Editing a minibinder against a DUF86 domain-containing protein

The target is a DUF86 domain-containing protein from Pseudomonadota.

Target sequence: MQPMDVERKNRLYDNFAAALDHLDAERREPDRWEEECLSYALGAMACGMFLVAEVELAAFSRPVHERSPDALAALALKPARFNKDMLRHGLDYVRQHYNQAYTVDDMPPALAAGQHDLQSSLGLLP

Starting binder, 64 residues: MKTDEEIAEEIRKFFRKAIKIDDPEEVLKSFEEFVKKFEDEESELVEELIEDYERFAKWVKSLR

The predicted pose of the binder on its target:
């Protein structure tokens, strides 16, 4: 493993934690947009897609008027699926299971969110 | 010529669709095709996207 990959991954972990700290400082839970940015960043980090994770984390900070008006405005009307504690649990899992293949049974819900939605849509989950 | 912001938004949209595909081999093929869309762009983001593709390909191979 290259040293730059380790350093970049640690920066991603720090940036993710900073997003959660921001929510803590504002004494609030994420809205649906913020929650999806964080949960998809977890999925990207688990798959080694570090740029993708950075893109999602950058989108987390996007003010409402800079969010895409079509799909993202509709997302702002939906409740978040995961609270800060669940998202933090997902981060801890990704940090602990670096370089390991994940199983659906072992994934925290925030990490598995996109896979669960797809699997349920295709009838692959009960 | 696309701005970095435009490229980042396309990356975000690609990932959101790709993560819903339940076949990692199909995702890998789609990811390769997506990366080729930017082969003429001179952007640090595209260089990093290629690195993401390589890491993802390694991850997919670990599942075989």
């Amino acid at each position: 493993m290259q040293p730059m990959d380790v350093e970049r991954k640690n920066r991603l972990y720090d940036n993710f934690a900073a997003a959660l700290d921001h929510l803590d400082a504002e004494r609030r839970e994420p809205d649906r947009w913020e929650e999806e940015c964080l949960s998809y960043a977890l999925g990207a980090m688990a798959c080694g897609m570090f740029l993708v994770a950075e893109v999602e984390l950058a989108a987390f900070s996007r003010p409402v008027h800079e969010r895409s008006p079509d799909a993202l405005a509709a997302l702002a009307l939906k409740p978040a699926r995961f609270n800060k504690d669940m998202l933090r649990h997902g981060l801890d899992y990704v940090r602990q299971h670096y370089n390991q293949a994940y199983t659906v049974d072992d994934m925290p819900p925030a990490l598995a969110a996109g896979q669960h939605d797809l699997q349920s849509s295709l009838g692959l989950l009960p | 010529m696309k701005t970095d912001e435009e490229i980042a938004e396309e990356i975000r949209k690609f990932f959101r669709k790709a993560i819903k595909i339940d076949d990692p081999e199909e995702v890998l093929k789609s990811f390769e095709e997506f990366v080729k869309k930017f082969e003429d762009e001179e952007s640090e983001l595209v260089e990093e996207l290629i690195e993401d593709y390589e890491r993802f390909a390694k991850w997919v191979k670990s599942l075989r």

All structures and effects on binding described here were computed rather than measured.

The first mutant, E47P, was predicted to bind far more strongly than the starting design and became the incumbent. Neither glutamate nor proline at this spot in the binder's third helix held a steady target contact. The binder shifted and its Leu45 settled against target Leu51, so the benefit was probably indirect.

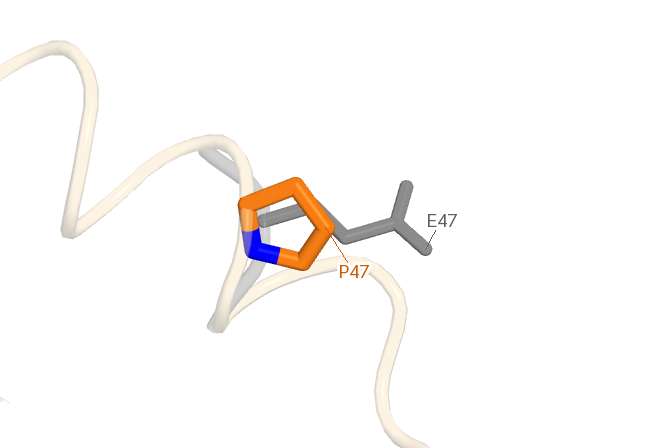
E47P, with the old side chain gray and the new one orange; target residues, blue in these close-ups, are too distant to appear. Throughout, dashed lines are the polar contacts of just the one model drawn; only those that persist from model to model count as bonds in the text.

With E48Q+D52N, predicted affinity fell far below the incumbent's, and the mutant was dropped. Binder Glu48 had formed a salt bridge with target Arg8, while binder Asp52 had hydrogen-bonded to the backbone of target Phe50, Leu51 and Val52. The mutant could not be placed reliably. A carboxylate suits a run of backbone NH groups better than an amide does, though this pair could not separate the two edits.

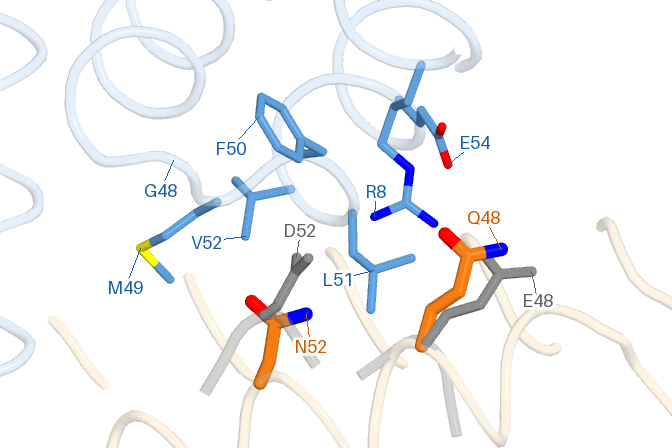
E48Q+D52N beside target Arg8, Phe50, Leu51 and Val52.

As far as modelled binding went, F14W+W59Y was beneficial, and both edits were kept. In the binder's first helix, the larger Trp14 reached target Met49, where phenylalanine had made no lasting contact. In its third, Tyr59 rested on target Cys47 and Met107, whereas tryptophan had only grazed the surface. Either gain in nonpolar packing could have helped.

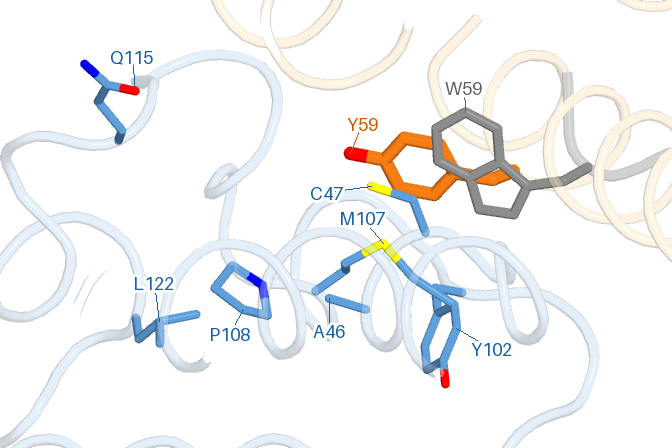
W59Y near target Ala46, Cys47 and Met107.

The predicted interaction suffered badly with I11T+R16Y, so the incumbent stayed. Binder Ile11 had lain against target Leu51 and Val52, but the smaller, polar threonine only brushed Val52. Binder Tyr16 still leaned on target Tyr40, but replaced arginine's salt bridges to target Glu36 and Glu56 with a hydrogen bond to Glu56. Binder Ala8 and Trp14 also lost their packing.

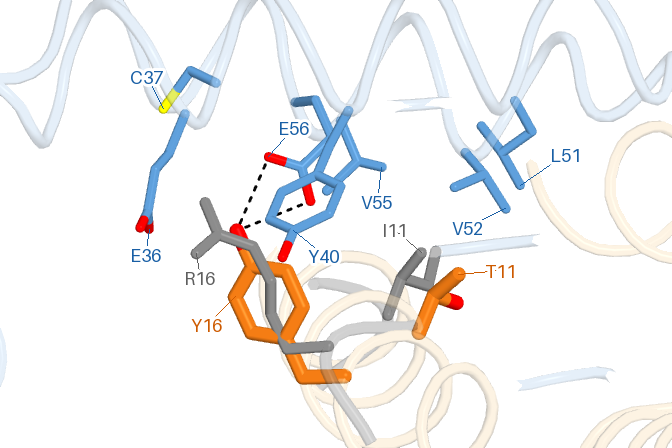
I11T+R16Y with target Glu36, Tyr40, Leu51, Val52 and Glu56.

The binder bearing E51I+R55Q performed like the incumbent in the prediction and was not adopted. Binder position 51 went from faint contact with target Arg8 to nothing steady. Binder Gln55 stayed against target Gly48 but gave up arginine's salt bridge to target Asp5. That arginine had also sat near the like-charged target Arg8, so attraction and repulsion may have roughly cancelled.

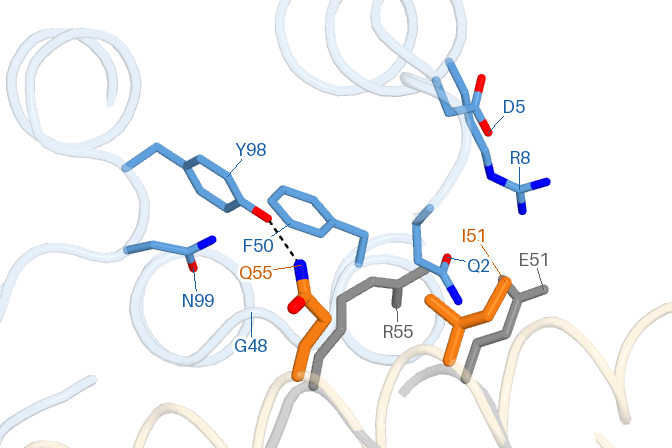
E51I+R55Q near target Asp5, Arg8, Gly48 and Phe50.

With E48A+Y59I, expected affinity stayed put, as did the incumbent. Binder Ala48 lost the salt bridge to target Arg8 but still touched target Leu51, and binder Ile59 still covered target Cys47. The bridge thus looked dispensable, perhaps because the glutamate also lay near target Glu54. That pointed to D52N as the likelier cause of the earlier collapse.

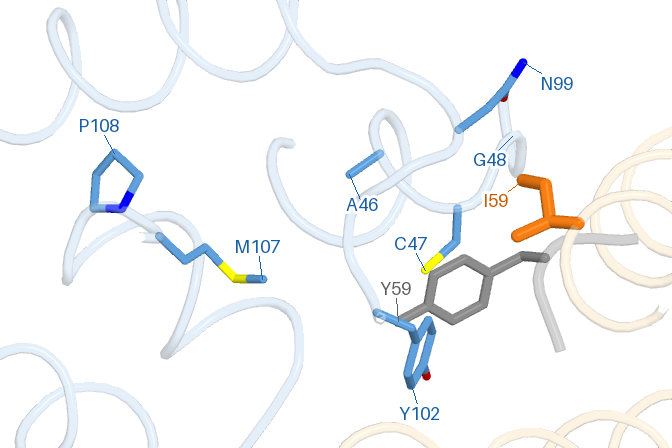
Y59I beside target Cys47, Asn99 and Met107.

It seemed from the model that L63I bound about as strongly as the incumbent, and it was left behind. Leucine near the binder's C-terminus had no stable contact, and isoleucine merely skimmed target Leu122, Gly123 and Leu124, presumably too lightly to matter.

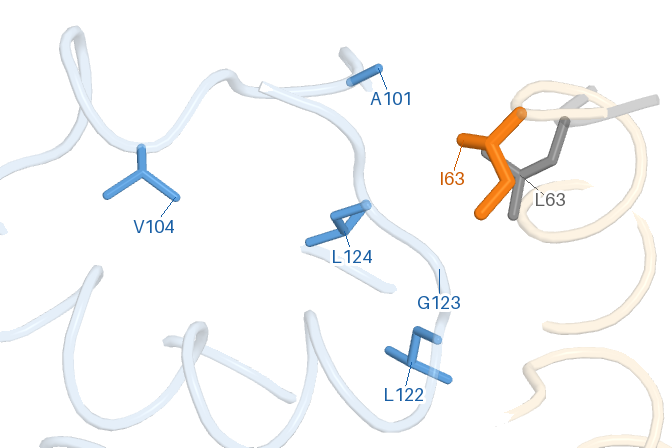
L63I near target Leu122, Gly123 and Leu124.

R16A+D22E retained the incumbent's predicted affinity without replacing it. Binder Ala16 lost the salt bridges to target Glu36 and Glu56 and hardly reached target Tyr40, while binder loop position 22 had no steady contact before or after. Binder Arg12 picked up a bridge to target Glu56, possibly compensating. Since binder Arg16 appeared expendable, suspicion for the I11T+R16Y loss moved toward the threonine.

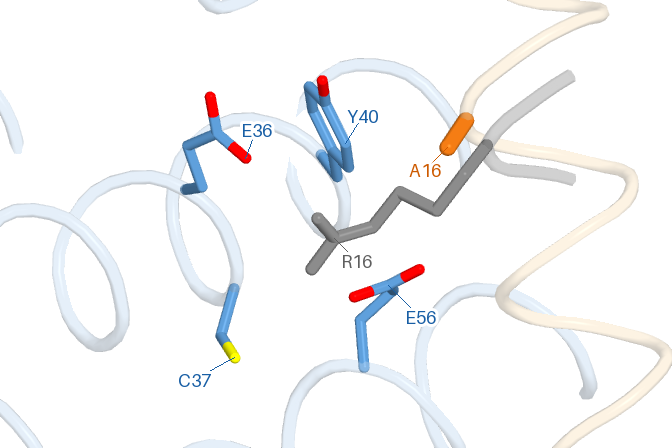
R16A with target Glu36, Tyr40 and Glu56.

For computed binding, F15Y+F56Y was neutral and was not carried forward. Binder Tyr15 kept phenylalanine's packing on target Tyr40, Ala44, Met49, Val52 and Glu56, and added hydrogen bonds to the backbone of Tyr40 and Ala44. Binder Tyr56 remained on target Cys47 and Met49 and also reached Leu118. The new bonds may only have repaid the cost of taking a hydroxyl out of water.

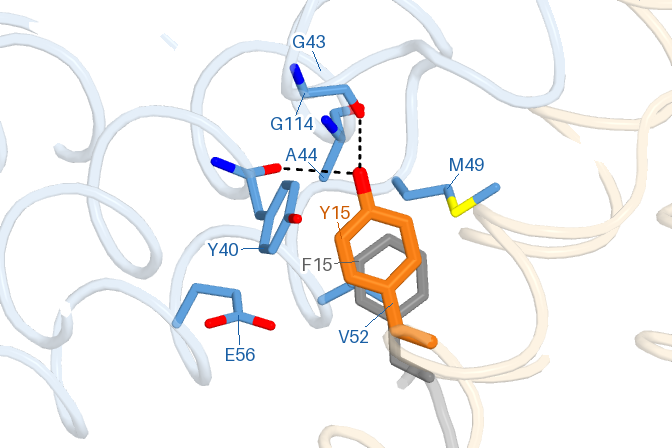
F15Y among target Tyr40, Ala44, Met49, Val52 and Glu56.

The modelled interaction suffered severely with I19V+D52I, which was discarded. Binder Ile19 had rested on target Tyr40, and binder Asp52 had held the backbone of target Phe50 through Val52. Again no trustworthy placement emerged. An isoleucine side chain cannot hydrogen-bond, and both mutants lacking Asp52 had fared this way, suggesting that it was an anchor.

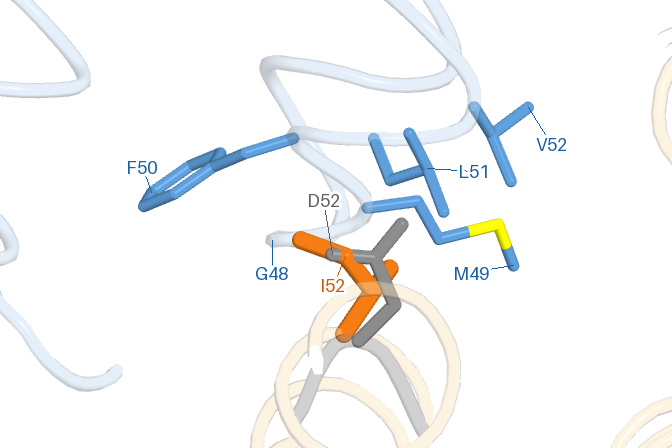
D52I, overlaid on the earlier design's pose, beside target Met49, Phe50, Leu51 and Val52.

The binder bearing I11T+R16K was predicted to underperform the incumbent and was set aside. Binder Lys16 kept the packing on target Tyr40 and the salt bridge to Glu56, though not the one to Glu36. Binder Thr11 once more left target Leu51 and only grazed Val52. With alanine tolerated at binder position 16, poorer coverage of this hydrophobic patch was the likelier cause.

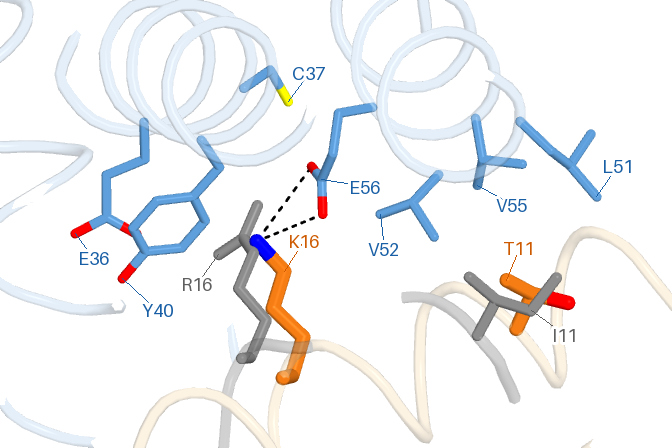
I11T+R16K with target Glu36, Tyr40, Leu51, Val52 and Glu56.

With E48K+Y59F, predicted affinity held level, so nothing was kept. Binder Lys48 reversed the charge and lost the bridge to target Arg8, yet still lay on target Leu51. Binder Phe59 kept target Cys47 but not Met107. Neither the acid nor the tyrosine hydroxyl looked essential.

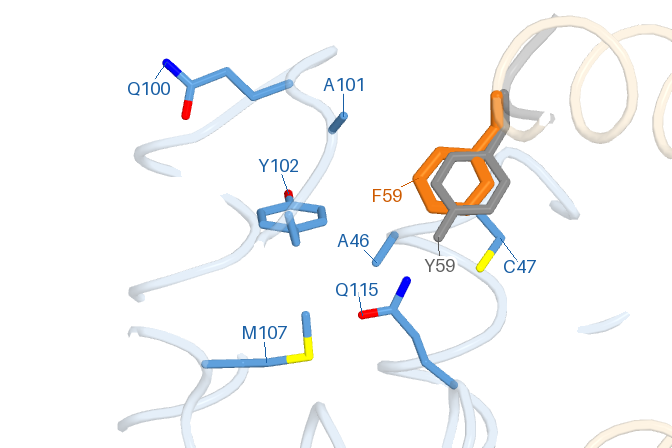
Y59F near target Ala46, Cys47 and Met107.

I19A+R55E seemed, by computation, to bind about as strongly as the incumbent, which remained in place. Binder Ala19 still touched target Tyr40 and also met Asp117. Binder Glu55 stayed on target Gly48 but lost the salt bridge to Asp5, the backbone bond to Gly48 and the packing on Phe50. Tolerance of alanine at 19 further implicated D52I in the I19V+D52I result.

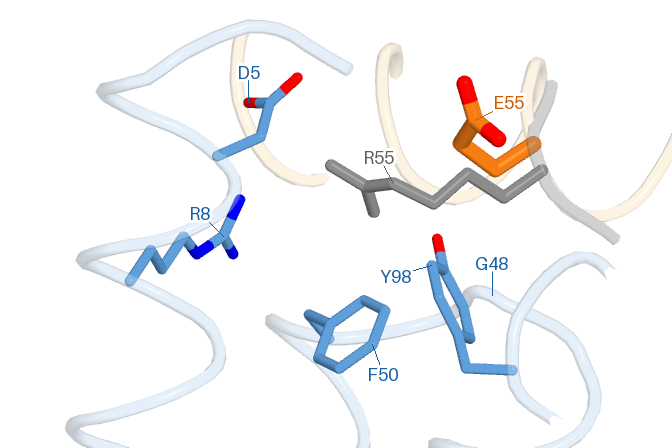
R55E near target Asp5, Arg8, Gly48 and Phe50.

I11V+F56Y also retained the incumbent's predicted affinity and was passed over. Binder Val11 let go of target Leu51 but still packed against Val52, and binder Tyr56 kept target Met49 while losing Cys47. Valine and threonine are similar in size, so polarity, more than lost bulk, probably explained the trouble with I11T.

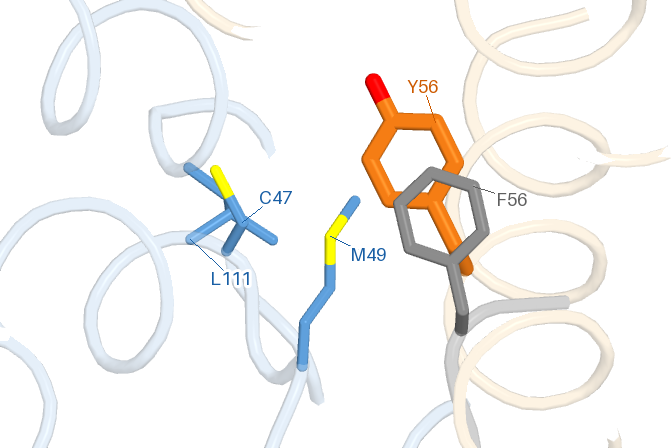
F56Y beside target Cys47, Met49 and Leu111.

As for predicted binding, E9D+E48F was detrimental and was rejected. Binder Asp9 preserved the salt bridge to target Arg62. Binder Phe48 lay against target Arg8 and Leu51 without a bridge, a loss that alanine and lysine had tolerated. Binder Phe56 and Tyr59 both came off target Cys47, so the bulky ring or the shorter acid may have pulled the binder into a poorer fit.

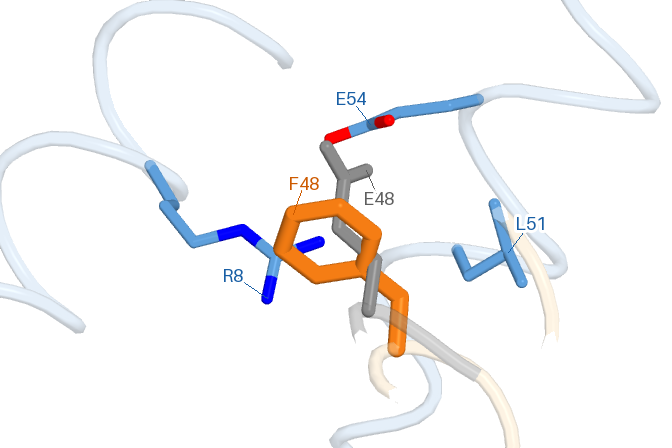
E48F with target Arg8, Leu51 and Glu54.

The computed interaction was essentially unaffected by R16H, and the incumbent stood. Binder His16 still packed on target Tyr40 and hydrogen-bonded to Glu56 in place of the salt bridges, while binder Arg12 again paired with target Glu56. This lone edit supported the view that arginine was optional at 16.

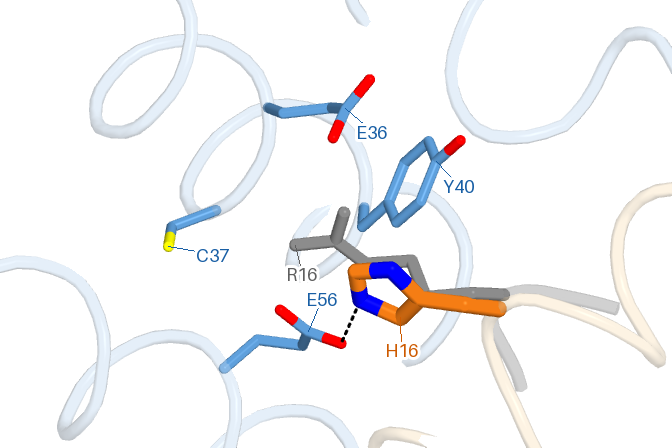
R16H with target Glu36, Tyr40 and Glu56.

The binder bearing A8T+F15H outperformed the incumbent in the prediction and replaced it. Binder Thr8 sat on target Val55, as alanine had. Binder His15 gave up target Ala44 and Met49, kept Tyr40, Val52 and Glu56, and gained a hydrogen bond to Glu56. A polar ring may suit this border between nonpolar and acidic surface, although threonine's extra bulk could equally have contributed.

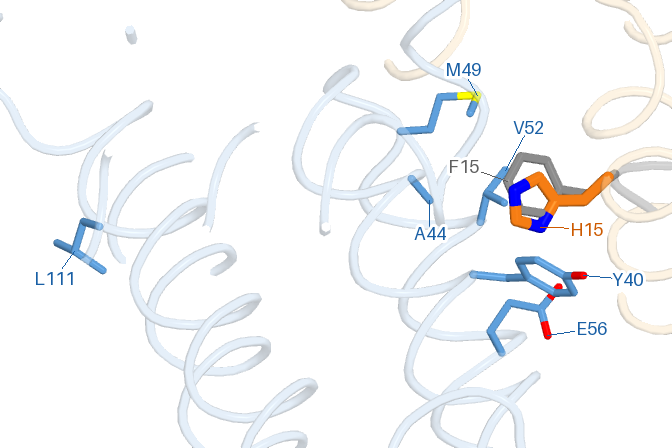
F15H among target Tyr40, Ala44, Met49, Val52 and Glu56.

The best design overall carried A8T+F14W+F15H+E47P+W59Y. It had a confidently modelled interface and was predicted to bind far more strongly than the starting binder.

Final sequence: MKTDEEITEEIRKWHRKAIKIDDPEEVLKSFEEFVKKFEDEESELVPELIEDYERFAKYVKSLR

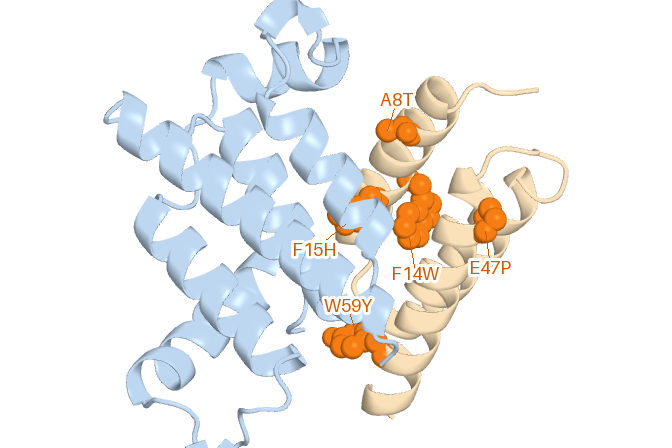
The final complex, with the target pale blue, the binder pale orange and side chains that differ from the start as orange spheres.

Against this target, the predictions favor an aspartate at binder position 52, bonded to the backbone of target Phe50, Leu51 and Val52, with nonpolar packing around it. That means isoleucine or valine at binder position 11 over target Val52, binder Leu45 and Leu49 on target Leu51, and binder Trp14, Phe31 and Phe56 on target Met49. At binder position 59, tyrosine, phenylalanine and isoleucine all covered target Cys47. The predictions also favor proline at binder position 47, the only gain traced to a single edit, and the combination of binder Thr8 on target Val55 with binder His15 between target Tyr40 and Glu56.

The salt bridges from binder positions 16, 48 and 55 appeared negotiable. The changes to avoid, each inferred from paired edits, are replacing binder Asp52, putting polar threonine at 11, and combining aspartate at 9 with phenylalanine at 48.